# Reshaping an antibody against a DUF192 protein

Our target was a DUF192 domain-containing protein from a Gammaproteobacteria bacterium, and our binder an antibody Fv.

Target: MTAVNYKKSMKITEINISGYIINAEVADSPASHLQGLMNRTKLPWSSGMLFVYPTPYRISLWMKNTPIPLSVAFINNNRQIIHITDMQPKTTTIHRSPTPAKYALEVNEGWYDKYHIKAGDTVRFIRKMQ

Starting design: VH: EVQLQQPGPVLVKPGPSVKISCKASGFTLTYSFVHWVKQSHGKSLEWIGLVEFYDGDAYYNQQFKGKATLTVDTSSSTAYMDLNSLTSEDSAVYYCTRNYPFILPFDVWGTGTTVTVSS VL: QIVLTQSPALMAASPGEKVTITCSVSSSSDDYDNHWYQQKSETSPKPWIYGTSNLYSGVPVRFSGSGSGTSYSLTISSMEAEDAATYYCQQNSIKSSTFGGGTKLEIK

Backbone model:
């Protein structure tokens, strides 16, 4: 099966959570939402992907064609983390925000745990994403 | 105009197969799941299965495994359903429809193809 | 296999009446997976309500949806002639989907 060849430079934003920085590629279109981190064999420890949606709703993600283990934080319109979960590589299990979220931030598995980041913590965008 | 185009009515004899096309016009299917739905006369909608347009992976209702085969041709923005071993019970209107993964209901529906399997 | 049971199968309402159509799901399901479609005679179904309670673009505000777990409903606060149609509920869990048997709604 030929995958869609997708050549697009991704906008990068800096995200601060409890003083720790993630440099995130921004996925804000149907194309980038579907692509996500597919086919990435590595992700630098301080890098991630920020999924952005036009209105809050219950974001759903899977790890199809995604070979590295990830953790995701679902983030509401008030920039607070709703829920954090780990996602197994190359699985199609649906990971859904338990309540409406505006953002989802994918990072390497273990990143949130290492820095004791939990639901309720505030996310700050250092640069405007638009 | 955003459309999923399907062929008009088809009259076939029992036994052989029929292949129904579903062509996108005015939009791209690349990021979509394409679903197929059967509606027998006077009966409810039955979900047959889906195909992911971008890689061709398909998922089937167990009742239609072996009966239907779902494929895509990305170069022509067309999805296909092949129905084999036709019997009169396959007579129905068949719709293709799509959603974006994980988010929306089936938002664009094809015009439907009436398949009549004569006895 | 999830089974959806709609009730009633057939009903009629006068203009201005409140209409409620129910959809019973055989096992508790995520309410975000519950959707409604409107189908008029000889036409394709149209998306109507998604994620239990969100109106699809262009759907009149007299429609509303509610529910959770095993019980979902579509409500029309004040029936209009154009609302006569068949309504289908759906449970769509992304890799599989099931439709209810439909409710044919007629105008008196």
């Amino acid at each position: 099966m030929t995958a869609v060849n997708y050549k697009k430079s991704m906008k990068i934003t800096e995200i601060n959570i409890s003083g720790y920085i993630i440099n995130a590629e921004v996925a804000d279109s149907p194309a980038s939402h579907l692509q996500g981190l597919m086919n990435r064999t590595k992700l630098p420890w301080s890098s991630g992907m920020l999924f952005v949606y036009p209105t809050p709703y219950r974001i759903s993600l899977w790890m199809k064609n995604t070979p590295i283990p990830l953790s995701v934080a679902f983030i509401n319109n008030n920039r607070q983390i709703i829920h954090i979960t780990d996602m197994q590589p190359k699985t199609t299990t649906i990971h859904r925000s338990p309540t409406p979220a505006k953002y989802a931030l994918e990072v390497n598995e273990g990143w949130y745990d290492k820095y004791h980041i939990k639901a309720g913590d505030t996310v700050r965008f250092i640069r405007k994403m638009q | 105009e955003v459309q999923l185009q399907q062929p008009g009515p088809v009259l076939v004899k029992p036994g052989p197969s029929v292949k129904i096309s579903c062509k996108a016009s005015g939009f791209t299917l690349t990021y979509s799941f394409v679903h197929w739905v059967k509606q027998s006369h006077g009966k409810s909608l039955e979900w047959i299965g889906l195909v992911e347009f971008y890689d061709g992976d398909a998922y089937y209702n167990q009742q239609f495994k072996g009966k239907a085969t779902l494929t895509v041709d990305t170069s022509s923005s067309t999805a296909y359903m092949d129905l084999n071993s036709l019997t009169s019970e396959d007579s129905a209107v068949y719709y293709c429809t799509r959603n974006y993964p994980f988010i929306l209901p089936f938002d664009v529906w094809g015009t439907g193809t009436t398949v009549t399997v004569s006895s | 296999q999830i089974v959806l049971t709609q009730s009633p199968a057939l009903m009629a309402a006068s203009p201005g009446e409140k209409v409620t159509i129910t959809c019973s799901v055989s096992s508790s399901s995520d309410d975000y997976d519950n959707h409604w479609y409107q189908q008029k005679s000889e036409t394709s179904p149209k998306p109507w309500i998604y994620g239990t309670s969100n109106l699809y673009s262009g759907v009149p505000v007299r429609f509303s949806g509610s529910g959770s777990g095993t019980s979902y409903s579509l409500t029309i606060s004040s029936m209009e002639a154009e609302d006569a149609a068949t309504y289908y509920c759906q449970q769509n869990s992304i890799k599989s989907s099931t439709f209810g048997g439909g409710t044919k709604l007629e105008i008196k």

The site combined a helical patch (Pro30, Ala31, His33, Leu34) with loop residues including Tyr57, Arg58, Ser60, Trp62, Lys64, Thr92, Ile94 and Arg96. H: and L: mark the antibody's heavy and light chains, each numbered sequentially; unprefixed residues are the target's. Every structure and outcome here was computed, not measured.

Each trial began from the working design, the best so far, and was compared with it.

## 1. H:E52R, H:Y59W, H:F102P, L:Y32N

With these swaps, predicted affinity fell steeply. No reliable binding arrangement emerged, so we could only infer why. Arginine replaced H:Glu52's salt bridge to Lys64 with a like charge, and proline removed the H:Phe102 ring that had rested against Ser60 and Trp62. H:Tyr59 and L:Tyr32 had only grazed the target.

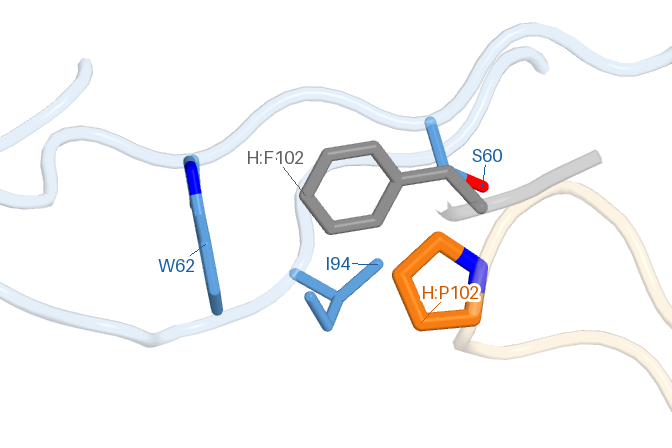
H:F102P near Ser60, Trp62 and Ile94, with the old side chain gray, the new one orange and target residues blue. Each close-up shows one of several predicted models, with close polar atoms joined by dashes; only those that persist from model to model count as bonds in the text.

## 2. L:D30S

This CDR-L1 swap left predicted binding essentially unchanged, and was not kept. A salt bridge to Arg58 gave way to a backbone hydrogen bond with Arg96, suggesting that this particular charge was dispensable.

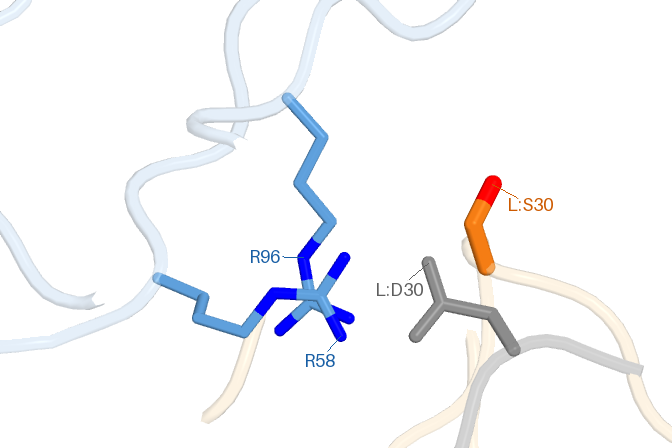
L:D30S beside Arg58 and Arg96.

## 3. H:P101L, L:D30S, L:I94L

Together, these were predicted to impair binding. H:Leu101 lay against His33 and Tyr53, whereas proline had met Leu34. L:Leu94 reached Trp62 as well as Ile94, while H:Phe33 lost Trp62. L:Ser30 behaved as before, so suspicion fell on the leucines.

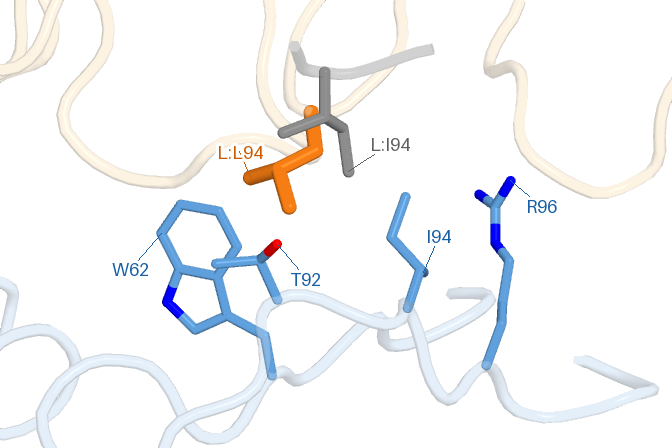
L:I94L among Trp62, Thr92, Ile94 and Arg96.

## 4. L:K95P

The predicted effect of this CDR-L3 swap was negative. Proline still touched Trp62 but could not supply lysine's hydrogen bond to Thr92, and neighbouring L:Ile94 lost its contact with Ile94. Both the missing donor and a stiffer backbone may have mattered.

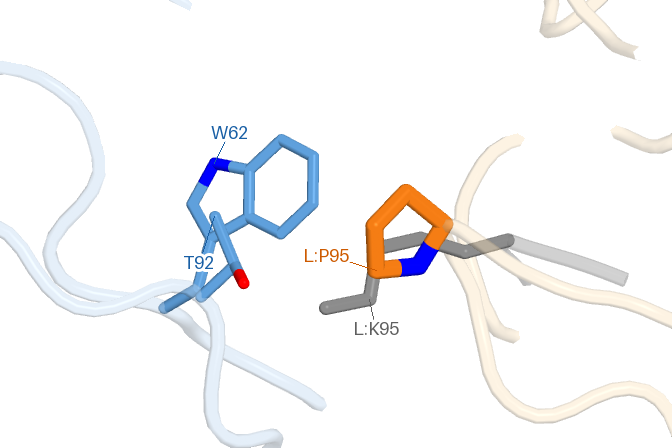
L:K95P beside Trp62 and Thr92.

## 5. H:I103F, H:L104P, L:D30S

This combination was predicted to boost binding and became the working design. L:Ser30 replaced the Arg58 salt bridge with a backbone hydrogen bond. In CDR-H3, H:Phe103 only brushed Tyr57, where isoleucine had packed, and position 104 still had no lasting contact.

The gains appeared elsewhere: H:Asp57 settled against Lys64, H:Tyr59 against Trp62 and L:Ile94 against Ser60. Perhaps a reshaped CDR-H3 seated the antibody better.

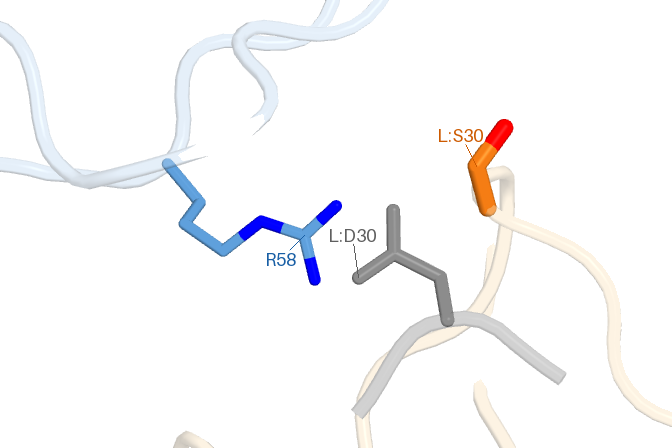
L:D30S near Arg58, with the old binder laid onto the new pose.

## 6. H:E52I, H:Y100F, H:P105R, L:D31L

Predicted affinity rose, and we carried these swaps forward. In CDR-H2, H:Ile52 exchanged the Lys64 salt bridge for packing against Trp62 and Lys64, whose ring and long carbon chain suit a nonpolar neighbour.

H:Phe100 gained contact with Pro30, L:Leu31 kept aspartate's contact with Ile94, and H:Arg105 had no stable partner. H:Phe102 also engaged His33 and Trp62. No single swap could claim the credit.

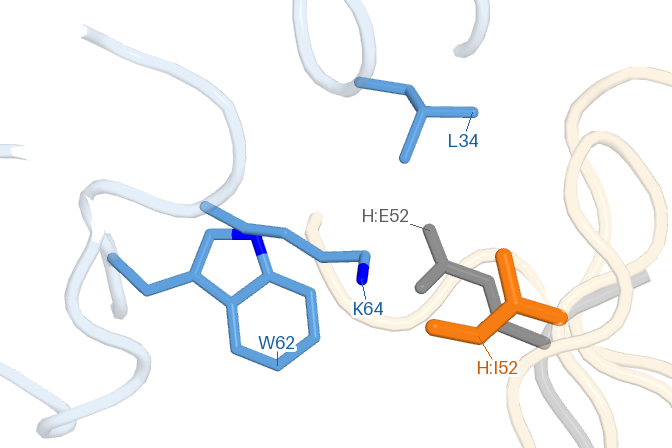
H:E52I near Leu34, Trp62 and Lys64.

## 7. H:P101L

On its own, this swap was predicted to improve binding, and it joined the working design. Proline had by then no steady partner; leucine reached Pro30 and Leu34, plausibly covering the helix's hydrophobic face. H:Phe103 moved from Pro30 and His33 to Tyr57, while H:Phe102 lost its backbone hydrogen bond to His33.

The same leucine had landed elsewhere in trial 3, so its value seemed to depend on its surroundings.

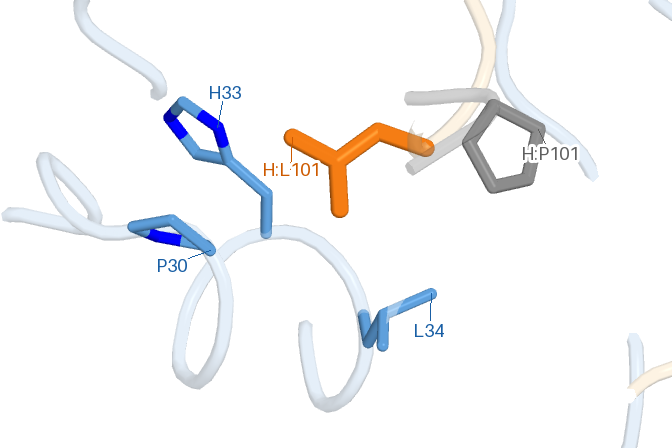
H:P101L beside Pro30, His33 and Leu34.

## 8. H:Y59R, H:L101V, H:F102I, L:L31W

These swaps were predicted to diminish binding greatly. The shorter H:Val101 kept Leu34 but missed Pro30, and H:Ile102 met His33 and Tyr53 instead of Leu34 and Trp62. L:Trp31 retained Ile94 without the backbone hydrogen bond to Arg96, and H:Arg59 remained marginal. Weakened hydrophobic packing by CDR-H3 was a likely contributor.

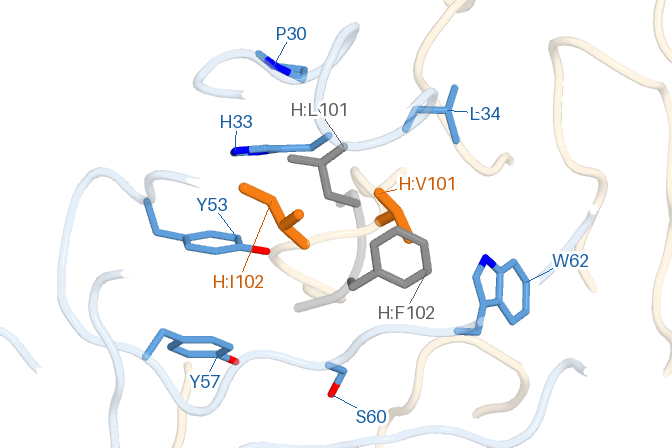
H:F102I and H:L101V near Pro30, His33, Leu34, Tyr53 and Trp62.

## 9. H:D57G, H:F102S, H:P104W, L:D33E

The predicted effect was strongly negative, and the complex could not be modelled with confidence. Glycine removed a salt-bridge partner of Lys64, and serine removed the ring spanning Leu34 and Trp62. Tryptophan added bulk near Arg96, while glutamate lengthened the acid that had paired with Arg58 and Arg96. Any could have contributed.

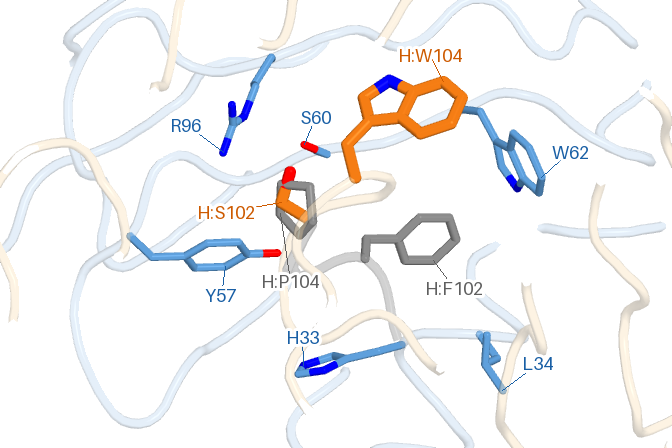
H:F102S and H:P104W near Leu34, Trp62 and Arg96, with the variant laid onto the earlier design's pose.

## 10. H:I52E, H:F100Y, L:S30E, L:K95P

Here predicted affinity fell sharply. H:Glu52 regained the Lys64 salt bridge, H:Tyr100 still met Pro30, and L:Glu30 kept the backbone bond to Arg58. L:Pro95, however, lost lysine's hydrogen bonds to Thr92 and its packing against Trp62 and Ile94. Given trial 4, that proline was the leading suspect.

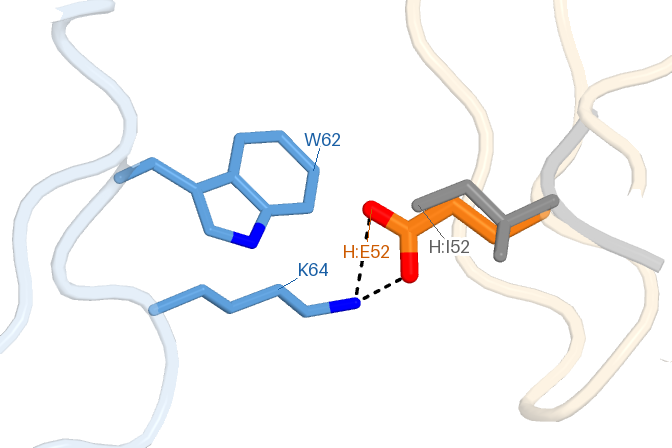
H:I52E beside Trp62 and Lys64.

## 11. H:Y54F, H:F103I, L:I94R

This set was predicted to impair binding severely, although the contacts hardly explained it. H:Phe54 added Met38 to its Leu34 contact, H:Ile103 kept Tyr57, and L:Arg94 kept Ile94. Placing a positive charge against that hydrophobic residue, near Arg96, may have been costly.

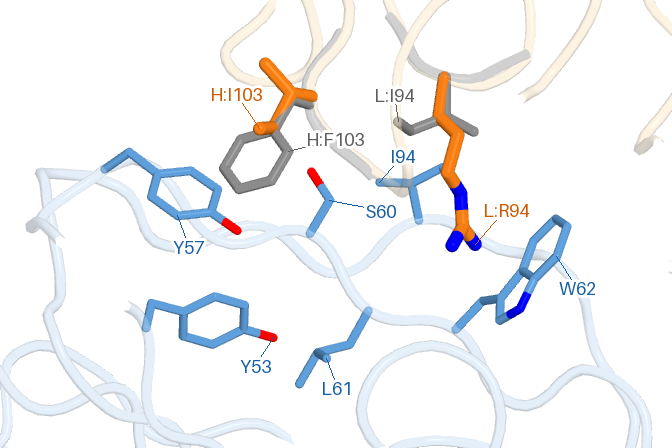
L:I94R and H:F103I near Tyr57, Ser60, Trp62 and Ile94.

## 12. H:F103W, L:L31V, L:I94D

These swaps brought a large fall in predicted affinity. L:Asp94 abandoned Ile94 for a hydrogen bond to Ser60 and a salt bridge to Arg96, but L:Asp33 lost its own bridge to that arginine. H:Trp103 shifted from Tyr57 to Tyr53 and Pro54, and H:Leu101 lost Pro30. L:Val31 preserved leucine's contacts. The new interactions apparently did not repay those displaced.

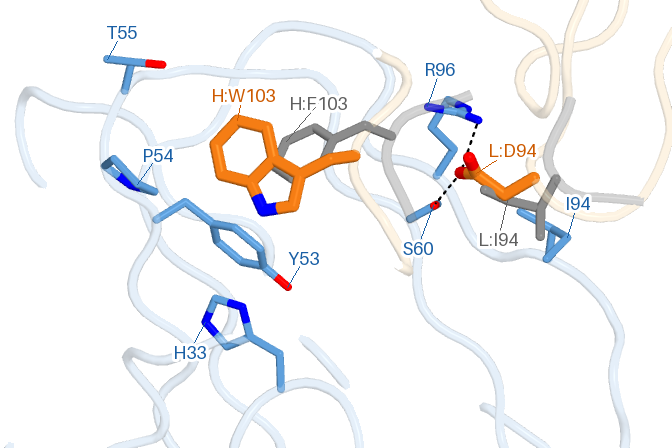
H:F103W and L:I94D near Tyr53, Pro54, Ser60, Ile94 and Arg96.

## 13. L:D33H

This lone CDR-L1 swap was predicted to diminish binding drastically. Aspartate had formed salt bridges with Arg58 and Arg96; histidine merely lay against them. With the same neighbours still in reach, the missing negative charge was the likely cause.

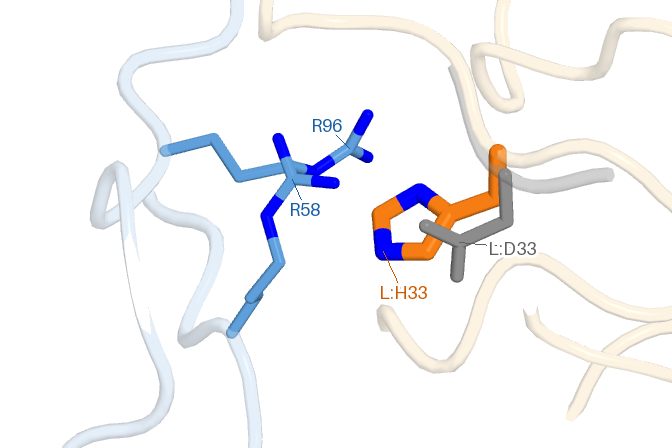
L:D33H beside Arg58 and Arg96.

## 14. H:F102V, L:L31F, L:I94W

The predicted effect was heavily negative, and the antibody shifted on the target. H:Val102 left Leu34 and Trp62 for Tyr53 and Ile59, while L:Trp94 and H:Leu101 moved onto Trp62. L:Phe31 packed against Arg96 without leucine's backbone bond, and L:Asp33 lost its Arg58 bridge. Shrinking one side chain while enlarging others probably disturbed the fit.

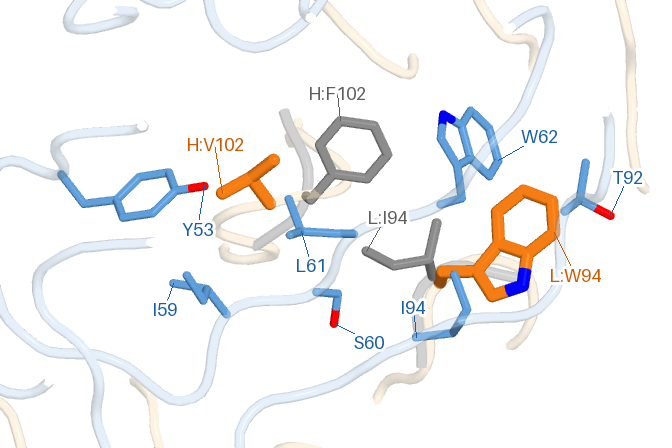
H:F102V and L:I94W near Tyr53, Ile59, Trp62 and Ile94.

## What this target wants

The best design came from trial 7, with a confidently modelled interface and predicted binding far above the start. It carried H:E52I, H:Y100F, H:P101L, H:I103F, H:L104P, H:P105R, L:D30S and L:D31L.

Final design: VH: EVQLQQPGPVLVKPGPSVKISCKASGFTLTYSFVHWVKQSHGKSLEWIGLVIFYDGDAYYNQQFKGKATLTVDTSSSTAYMDLNSLTSEDSAVYYCTRNFLFFPRFDVWGTGTTVTVSS VL: QIVLTQSPALMAASPGEKVTITCSVSSSSSLYDNHWYQQKSETSPKPWIYGTSNLYSGVPVRFSGSGSGTSYSLTISSMEAEDAATYYCQQNSIKSSTFGGGTKLEIK

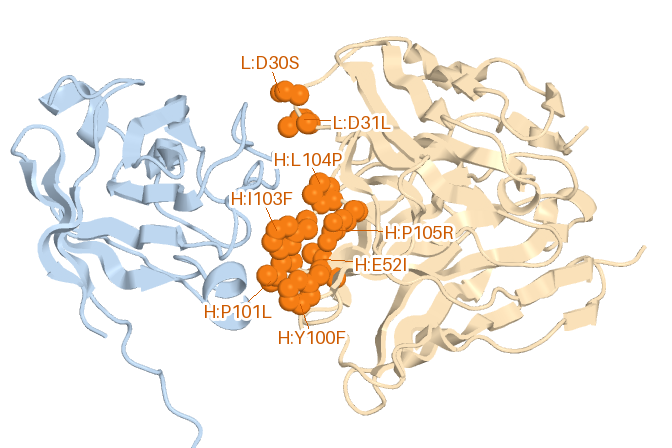
The final complex, with the target pale blue, the binder pale orange and side chains differing from the start as orange spheres.

The predictions favored hydrophobic cover for Pro30, Leu34 and Trp62, supplied by H:Phe100, H:Leu101, H:Phe102 and H:Ile52 alongside the original H:Tyr31, H:Phe33 and H:Tyr54. H:Phe103 rested on Tyr57, and the aliphatic L:Leu31 and L:Ile94 on Ile94.

They also favored well-placed polar partners: L:Asp33 for Arg58 and Arg96, H:Asp55 and H:Asp57 for Lys64, and L:Lys95 for Thr92. The acids at H:52 and L:30 appeared expendable.

The clearest things to avoid, each tested alone, were histidine at L:33 and proline at L:95. Replacing H:Phe102 or L:Ile94 always accompanied weaker predicted binding too, though only ever in combination with other swaps.